# An antibody Fv against a DUF3892 domain-containing protein

The target was a DUF3892 domain-containing protein from Bacillaceae, possibly a single domain of a longer chain.

Target sequence: MEKIVAVERNYMGDIISFKTSNGRVISYRKALLDIETGVIDGVDVVENEREQEDLSYSIIDNFDNYPPIF

Starting antibody variable domains: VH: QVQLKQSGPGLVQPSQSLSITCTVSGFSLTIYEIHWVRQSPGKGLEWLGVIDKNGLTDYNTPFTSRLSINKDNSKSQVFFKMNSLQSNDTAIYYCARGGPKNSPDGEYWGQGTLVTVSA VL: DILLTQSPVILSVSPGERVSFSCRASQSVDSRLHWYQQRTNGSPRLLIKYANTLVSGIPSRFSGSGSGTDFTLSINSVESEDIADYYCQQSYTDIDTFGAGTKLELK

Predicted starting complex, target first:
Amino acid sequence: MEKIVAVERNYMGDIISFKTSNGRVISYRKALLDIETGVIDGVDVVENEREQEDLSYSIIDNFDNYPPIF
Amino acid sequence: QVQLKQSGPGLVQPSQSLSITCTVSGFSLTIYEIHWVRQSPGKGLEWLGVIDKNGLTDYNTPFTSRLSINKDNSKSQVFFKMNSLQSNDTAIYYCARGGPKNSPDGEYWGQGTLVTVSA
Amino acid sequence: DILLTQSPVILSVSPGERVSFSCRASQSVDSRLHWYQQRTNGSPRLLIKYANTLVSGIPSRFSGSGSGTDFTLSINSVESEDIADYYCQQSYTDIDTFGAGTKLELK
């Protein structure tokens, strides 16, 4: 029942990493995998349209209410 | 049968680029991810990076400026490219299948590609 | 990076003996610790995933235990085919690391 508790953003405001309730600091890629496979709970993913080549799936939440990792 | 087959061995001149193709069969790159690991006498097993089913990549910190991993799902191929090789990059390079749920980052491995960087 | 320290460097045992391999992590990796076998001239072969889960097709003489920072791989009755190097690997963060390995040899 691991959950996301904090996020790190780059200069542009893009989410680049997450902190979990277990204390892990993980990349967006690792977080997406863990949410999809049920390792991380409380957040969902959505399949993107194939209009961009970067991501097939996105994490639904924008995490505006989450504190920074650091 | 799950198989990962790598392009053959390489002799690389210093400061040149390394390219390895990992061709997979028995599973889909739209479901599984491919990790890259090298093995050398000096540093042992060293994780280099990953490309996931969505095409997202992560690279180990020392390699972020010179490593790129790409794939073609329709050809079942993953492409490893590393630039600016030096003698300490001499190693056996492996591709390995990981993900999804309950699959660690090395469930099945390719045969390895010996890469020698001349001194 | 999370450092995995494997000990001993070499294990020498007689066939039929029980043997244990140690892996110690520099910080907790929960149960995200995996064990691999590598025979001479071979690729790594996954034996145990998530500390204690035996992989399908791996003989039941292999087992794993531990969580957090201290992990053990055991072979309850060593066979000649078990001569190999053994590695632990963590997948706790987004960058994996491996131990330096333990060589198993028979007396």

The site centred on a strand running from Arg24 to Ser27 and the following helical stretch, which includes Tyr28, Arg29, Lys30 and Glu36. Glu2, Asn22, Val39 and the segment from Leu55 to Tyr57 completed it.

Antibody residues carry the prefix H: or L: for the heavy or light chain, and target residues have none. Numbering is sequential along each chain rather than following an antibody scheme. Every structure here, and every gain, loss or lack of effect, was estimated by computation rather than measured. Each candidate was compared with the working design, the best one up to that point.

## L:D30E

L:Asp30, in CDR-L1, only grazed Asn22. Lengthening it to glutamate left predicted binding essentially unchanged, and the change was not kept. Glutamate hydrogen-bonded to Asn22 but also lay near the like-charged Glu2, so attraction and repulsion may have cancelled.

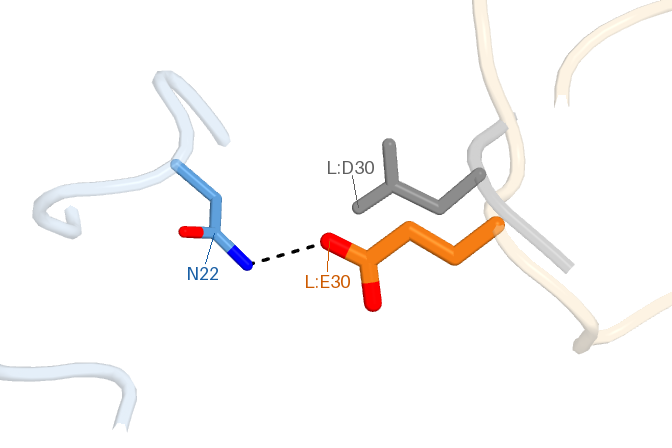
L:D30E beside Asn22, with the old side chain in gray, the new one in orange and target residues in blue. In every panel, a dashed line is a polar contact in that particular model; the text counts only contacts that most of the models share.

## L:T93I

L:Thr93, in CDR-L3, made slight contact with Val25, Ile26 and Lys30. With isoleucine there, the candidate ranked far lower and was dropped. No reliable bound arrangement emerged, leaving the cause uncertain. The larger side chain may not have fitted, or the threonine hydroxyl may have supported the loop.

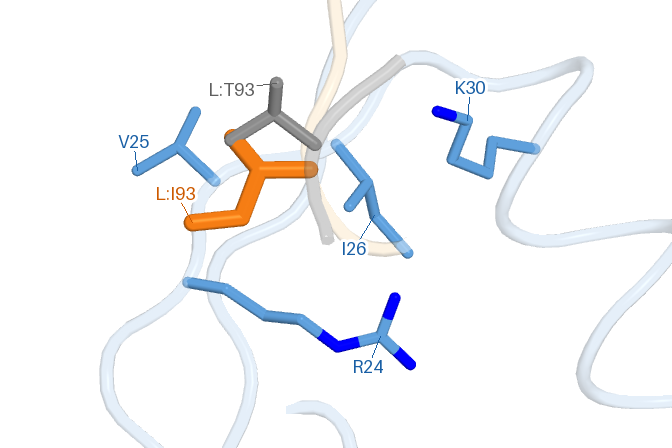
L:T93I with Arg24, Val25, Ile26 and Lys30.

## H:K53Y

H:Lys53, in CDR-H2, formed a salt bridge with Glu36. Tyrosine performed about equally in silico, so lysine stayed. The tyrosine hydrogen-bonded to Glu36 and lay against Leu32 and Tyr57. Neighbouring H:Asn54 gained contacts along Leu55 to Tyr57, while H:Lys101 lost touch with Thr37. The added contacts plausibly made up for the missing ion pair.

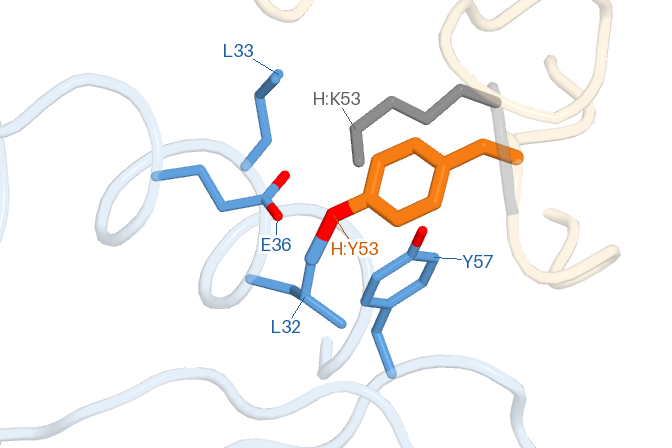
H:K53Y with Leu32, Leu33, Glu36 and Tyr57.

## L:R32Y

L:Arg32, in CDR-L1, held its positive charge close to that of Arg24. Replacing it with tyrosine improved predicted binding, and this candidate became the working design. The ring merely brushed Glu2, Arg24 and Val39, so the benefit probably came more from relieving repulsion than from new packing.

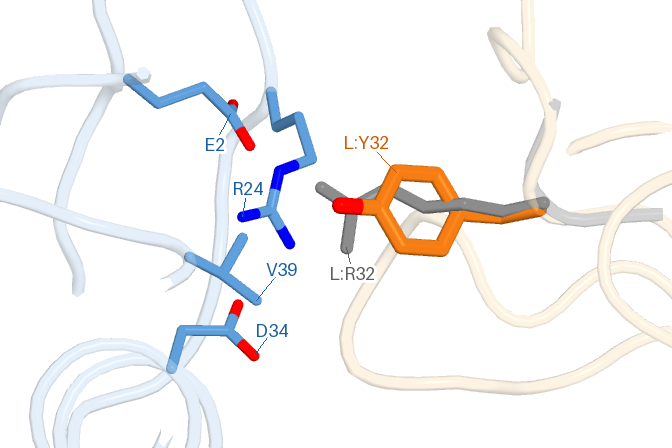
L:R32Y among Glu2, Arg24, Asp34 and Val39.

## H:D58L

H:Asp58, in CDR-H2, hydrogen-bonded to Ser27 and rested against Arg29, forming a salt bridge with it. The leucine candidate was predicted to bind more weakly and was discarded. Leucine made no lasting target contact, and the contacts of H:Leu56 with Arg29 and L:Tyr92 with Asn22 also disappeared. Gains around Leu55 and Tyr57 apparently could not replace a carboxylate suited to both a hydroxyl and a positive charge.

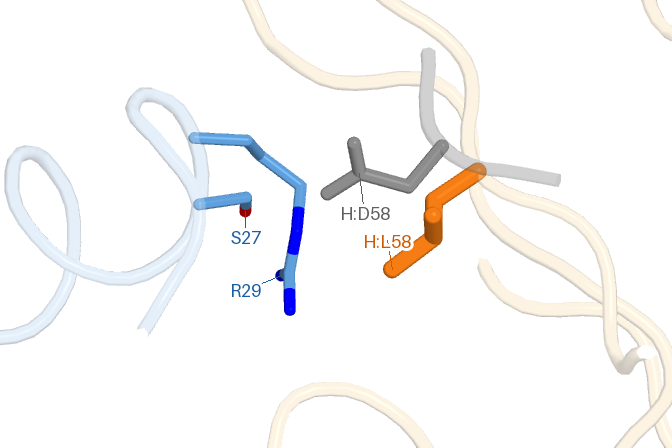
H:D58L with Ser27 and Arg29.

## H:D52S

H:Asp52, also in CDR-H2, lay against Arg29. Shortening it to serine had little effect on predicted binding, and aspartate was retained. Serine still touched Arg29, suggesting that a small polar residue sufficed in this setting.

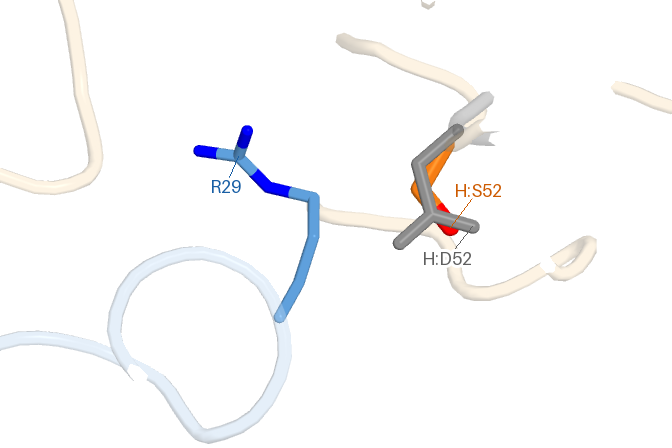
H:D52S next to Arg29.

## L:Y92K

L:Tyr92, in CDR-L3, lay against Arg24, hydrogen-bonded to it through the main chain, and also bonded to the backbone of Asn22. Lysine was predicted to diminish binding sharply and was rejected. The complex could not be modelled with confidence. Losing the ring while placing a positive charge beside Arg24 was a plausible cause.

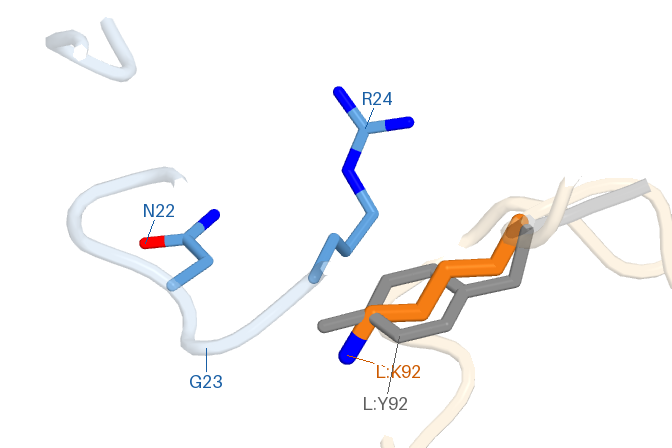
L:Y92K with Asn22, Gly23 and Arg24.

## L:T93D

L:Thr93, at the fringe of Val25, Ile26 and Lys30, was next changed to aspartate. This candidate underperformed in silico and was set aside. Aspartate made the same faint contacts, which therefore did not explain the loss. Together with the isoleucine result, this suggested a need for threonine's particular combination of small size and uncharged polarity.

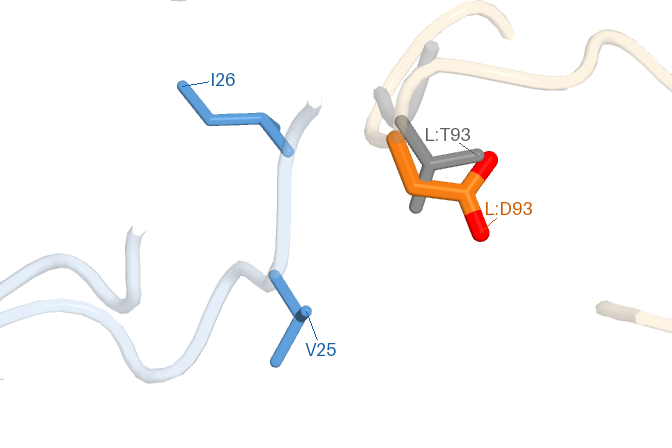
L:T93D beside Val25 and Ile26.

## H:K53R

H:Lys53, the salt-bridge partner of Glu36, was exchanged for arginine. The candidate ranked about level with the working design and was not adopted. Arginine preserved the bridge and reached Tyr57. H:Asn54 gained contacts along Leu55 to Tyr57, while L:Tyr92 lost its bond to Asn22. The position seemed to accept various long side chains able to engage Glu36.

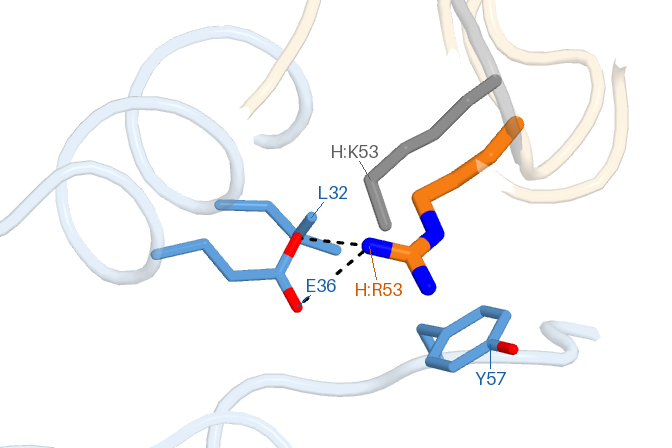
H:K53R with Leu32, Glu36 and Tyr57.

## H:L56I

H:Leu56, in CDR-H2, nestled against Tyr28 and Arg29. Its isomer isoleucine greatly reduced predicted binding, so leucine remained. Isoleucine kept the Arg29 contact but lost Tyr28. Branching closer to the backbone probably gave it the wrong shape for this surface, despite similar hydrophobicity.

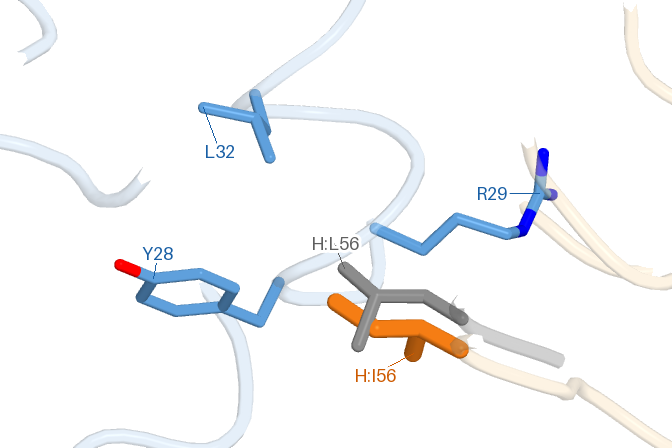
H:L56I with Tyr28, Arg29 and Leu32.

## L:Y32M

L:Tyr32 had only glancing contact with Glu2, Arg24 and Val39. Methionine was predicted to boost binding, and it entered the working design. It settled against Val39, suggesting that a flexible nonpolar chain fitted better than a rigid ring while still avoiding arginine's repulsion. Elsewhere, H:Lys53 reached Tyr57, H:Asn54 gained contacts with Leu55 and Ser56, and L:Tyr92 lost its bond to Asn22.

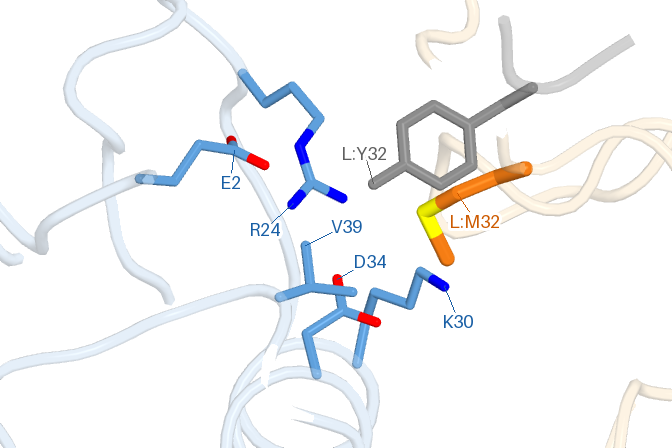
L:Y32M among Glu2, Arg24, Lys30, Asp34 and Val39.

## H:L56I revisited

In the new working design, H:Leu56 lay against Tyr28 and Leu55. The isoleucine candidate ranked far lower and was discarded. It held neither contact and only skimmed Arg29, supporting the inference that leucine's shape mattered.

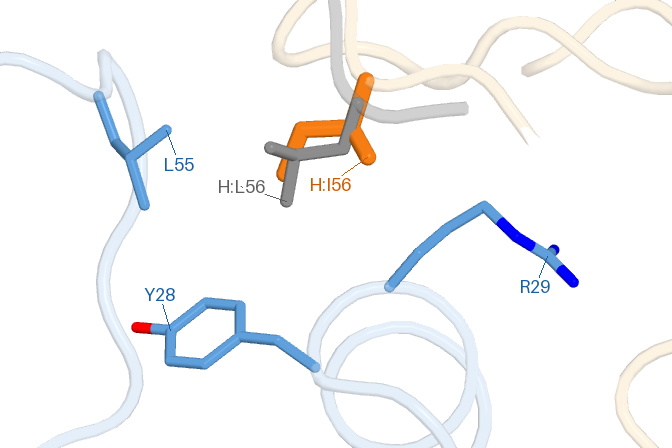
H:L56I with Tyr28, Arg29 and Leu55.

## H:D52S revisited

H:Asp52 still rested against Arg29 when serine was tried alongside L:Met32. This time predicted binding was greatly reduced, and the change was rejected. Serine again touched Arg29, so the contacts did not account for the difference. A change tolerated in one design could evidently be costly in a close relative.

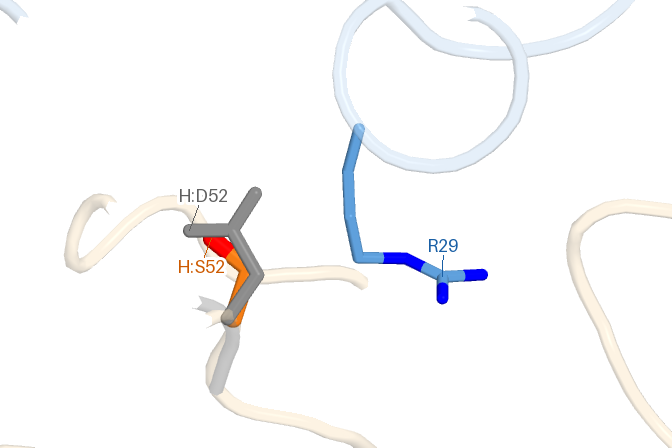
H:D52S beside Arg29.

## L:Y92F

L:Tyr92 now contacted Arg24 through packing and a main-chain hydrogen bond. Phenylalanine, which lacks the hydroxyl, was predicted to bind more weakly and was not kept. Both interactions survived, leaving no clear explanation in the contacts. The milder loss than with lysine, though in a different background, suggested that the ring did part of the work and the hydroxyl also contributed.

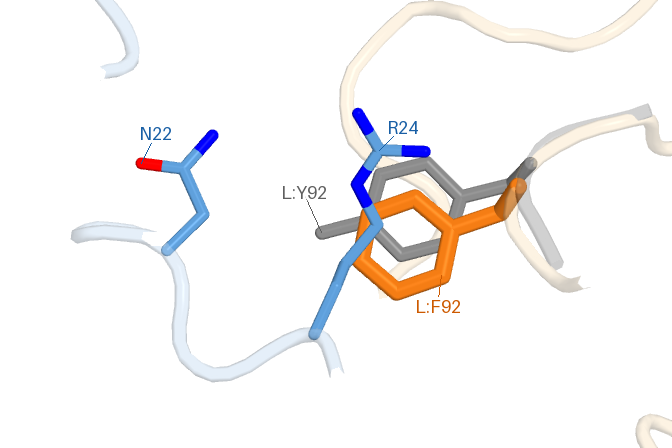
L:Y92F with Asn22 and Arg24.

## H:D52P

H:Asp52, lying against Arg29, was replaced with proline. The candidate underperformed by a wide margin in silico and was dropped. The antibody shifted on the target, proline had no stable contact, and H:Asn54 lost its hold on Ser56 and Tyr57. Proline's constrained backbone may have distorted CDR-H2, although serine's poor showing in this background suggested that losing aspartate was itself costly.

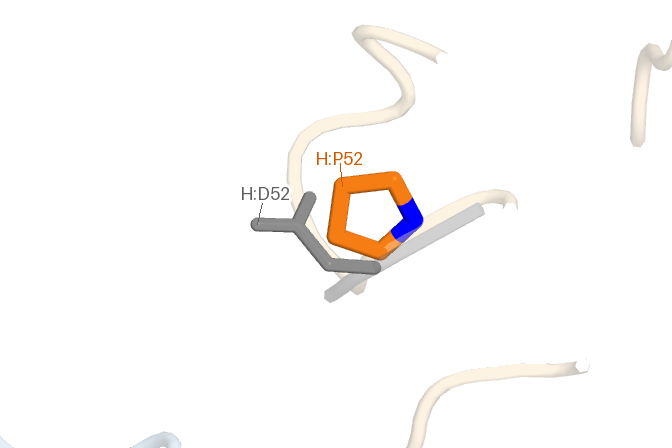
H:D52P, with the previous antibody superimposed on the new pose and no target residue near enough to be drawn.

## H:G98L

H:Gly98, in CDR-H3, had no persistent contact with the target. Predicted binding was about the same with leucine, and glycine stayed. Leucine did not engage the target either, which probably explained the tolerance. H:Pro100 and H:Asn102 gained contacts with Thr37, L:Met32 reached Arg24, and L:Asp30 was no longer close to Glu2, all without net benefit.

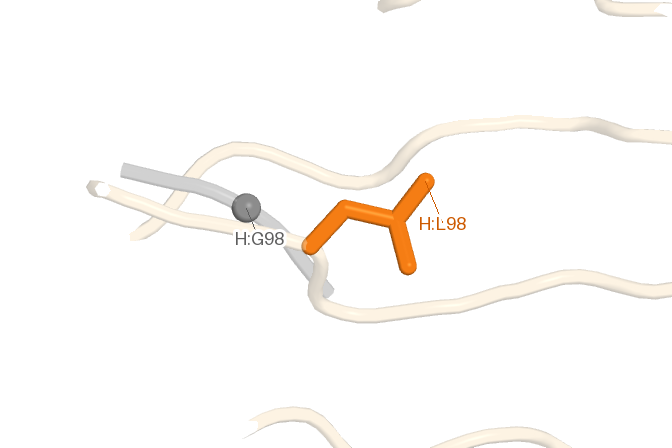
H:G98L, with no target residue near enough to be drawn.

## H:N54L

H:Asn54, in CDR-H2, touched Leu55 and Tyr57 and hydrogen-bonded to the backbone of Ser56 and Tyr57. Leucine ranked far lower and was rejected. It retained only the packing against Tyr57, while H:Leu56 lost Leu55 and L:Asp30 lost a hydrogen bond to Asn22. Although similar in size, leucine has no amide to pair with exposed backbone groups, which likely explained the drop.

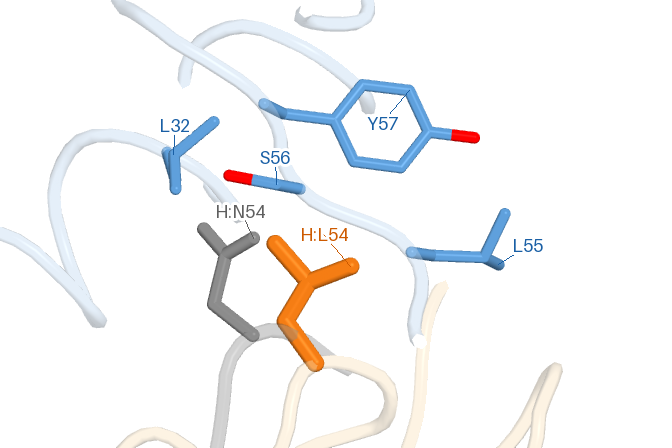
H:N54L with Leu32, Leu55, Ser56 and Tyr57.

## The final design

The best design was the L:Y32M candidate, which differed from the start only by L:R32M, reached by way of tyrosine. It ranked far higher than the starting antibody, and its interface was predicted with confidence.

Final sequences: VH: QVQLKQSGPGLVQPSQSLSITCTVSGFSLTIYEIHWVRQSPGKGLEWLGVIDKNGLTDYNTPFTSRLSINKDNSKSQVFFKMNSLQSNDTAIYYCARGGPKNSPDGEYWGQGTLVTVSA VL: DILLTQSPVILSVSPGERVSFSCRASQSVDSMLHWYQQRTNGSPRLLIKYANTLVSGIPSRFSGSGSGTDFTLSINSVESEDIADYYCQQSYTDIDTFGAGTKLELK

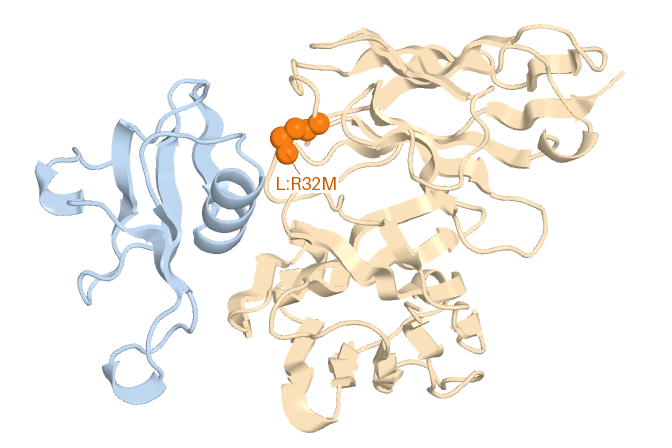
The whole final complex, with the target in pale blue, the antibody in pale orange and the side chain that differs from the start as orange spheres.

## What the predictions favor against this target

The modelled interface rested mainly on CDR-H2 and CDR-L3. Around Arg29, the predictions favor acidic partners: H:Glu33 and H:Asp58 formed salt bridges, with H:Val50 and H:Asp52 packed alongside. They also favor an amide at H:54 for the backbone of Ser56 and Tyr57, and leucine at H:56 for Tyr28 and Leu55. H:53 accepted lysine, arginine or tyrosine, each able to engage Glu36.

On the light chain, the predictions favor tyrosine at L:92 against Arg24, threonine at L:93, and an uncharged, flexible residue such as methionine at L:32 beside Val39. L:Ser91 and L:Asp94 added hydrogen bonds to Lys30 and Ser27, though neither was varied. Glutamate at L:30 and leucine at H:98 offered no advantage.

The predictions argue against positive charge near Arg24, leucine in place of the polar H:Asn54 or H:Asp58, and proline or serine at H:52 in the final design. Even conservative swaps, such as isoleucine at H:56 or phenylalanine at L:92, reduced predicted binding.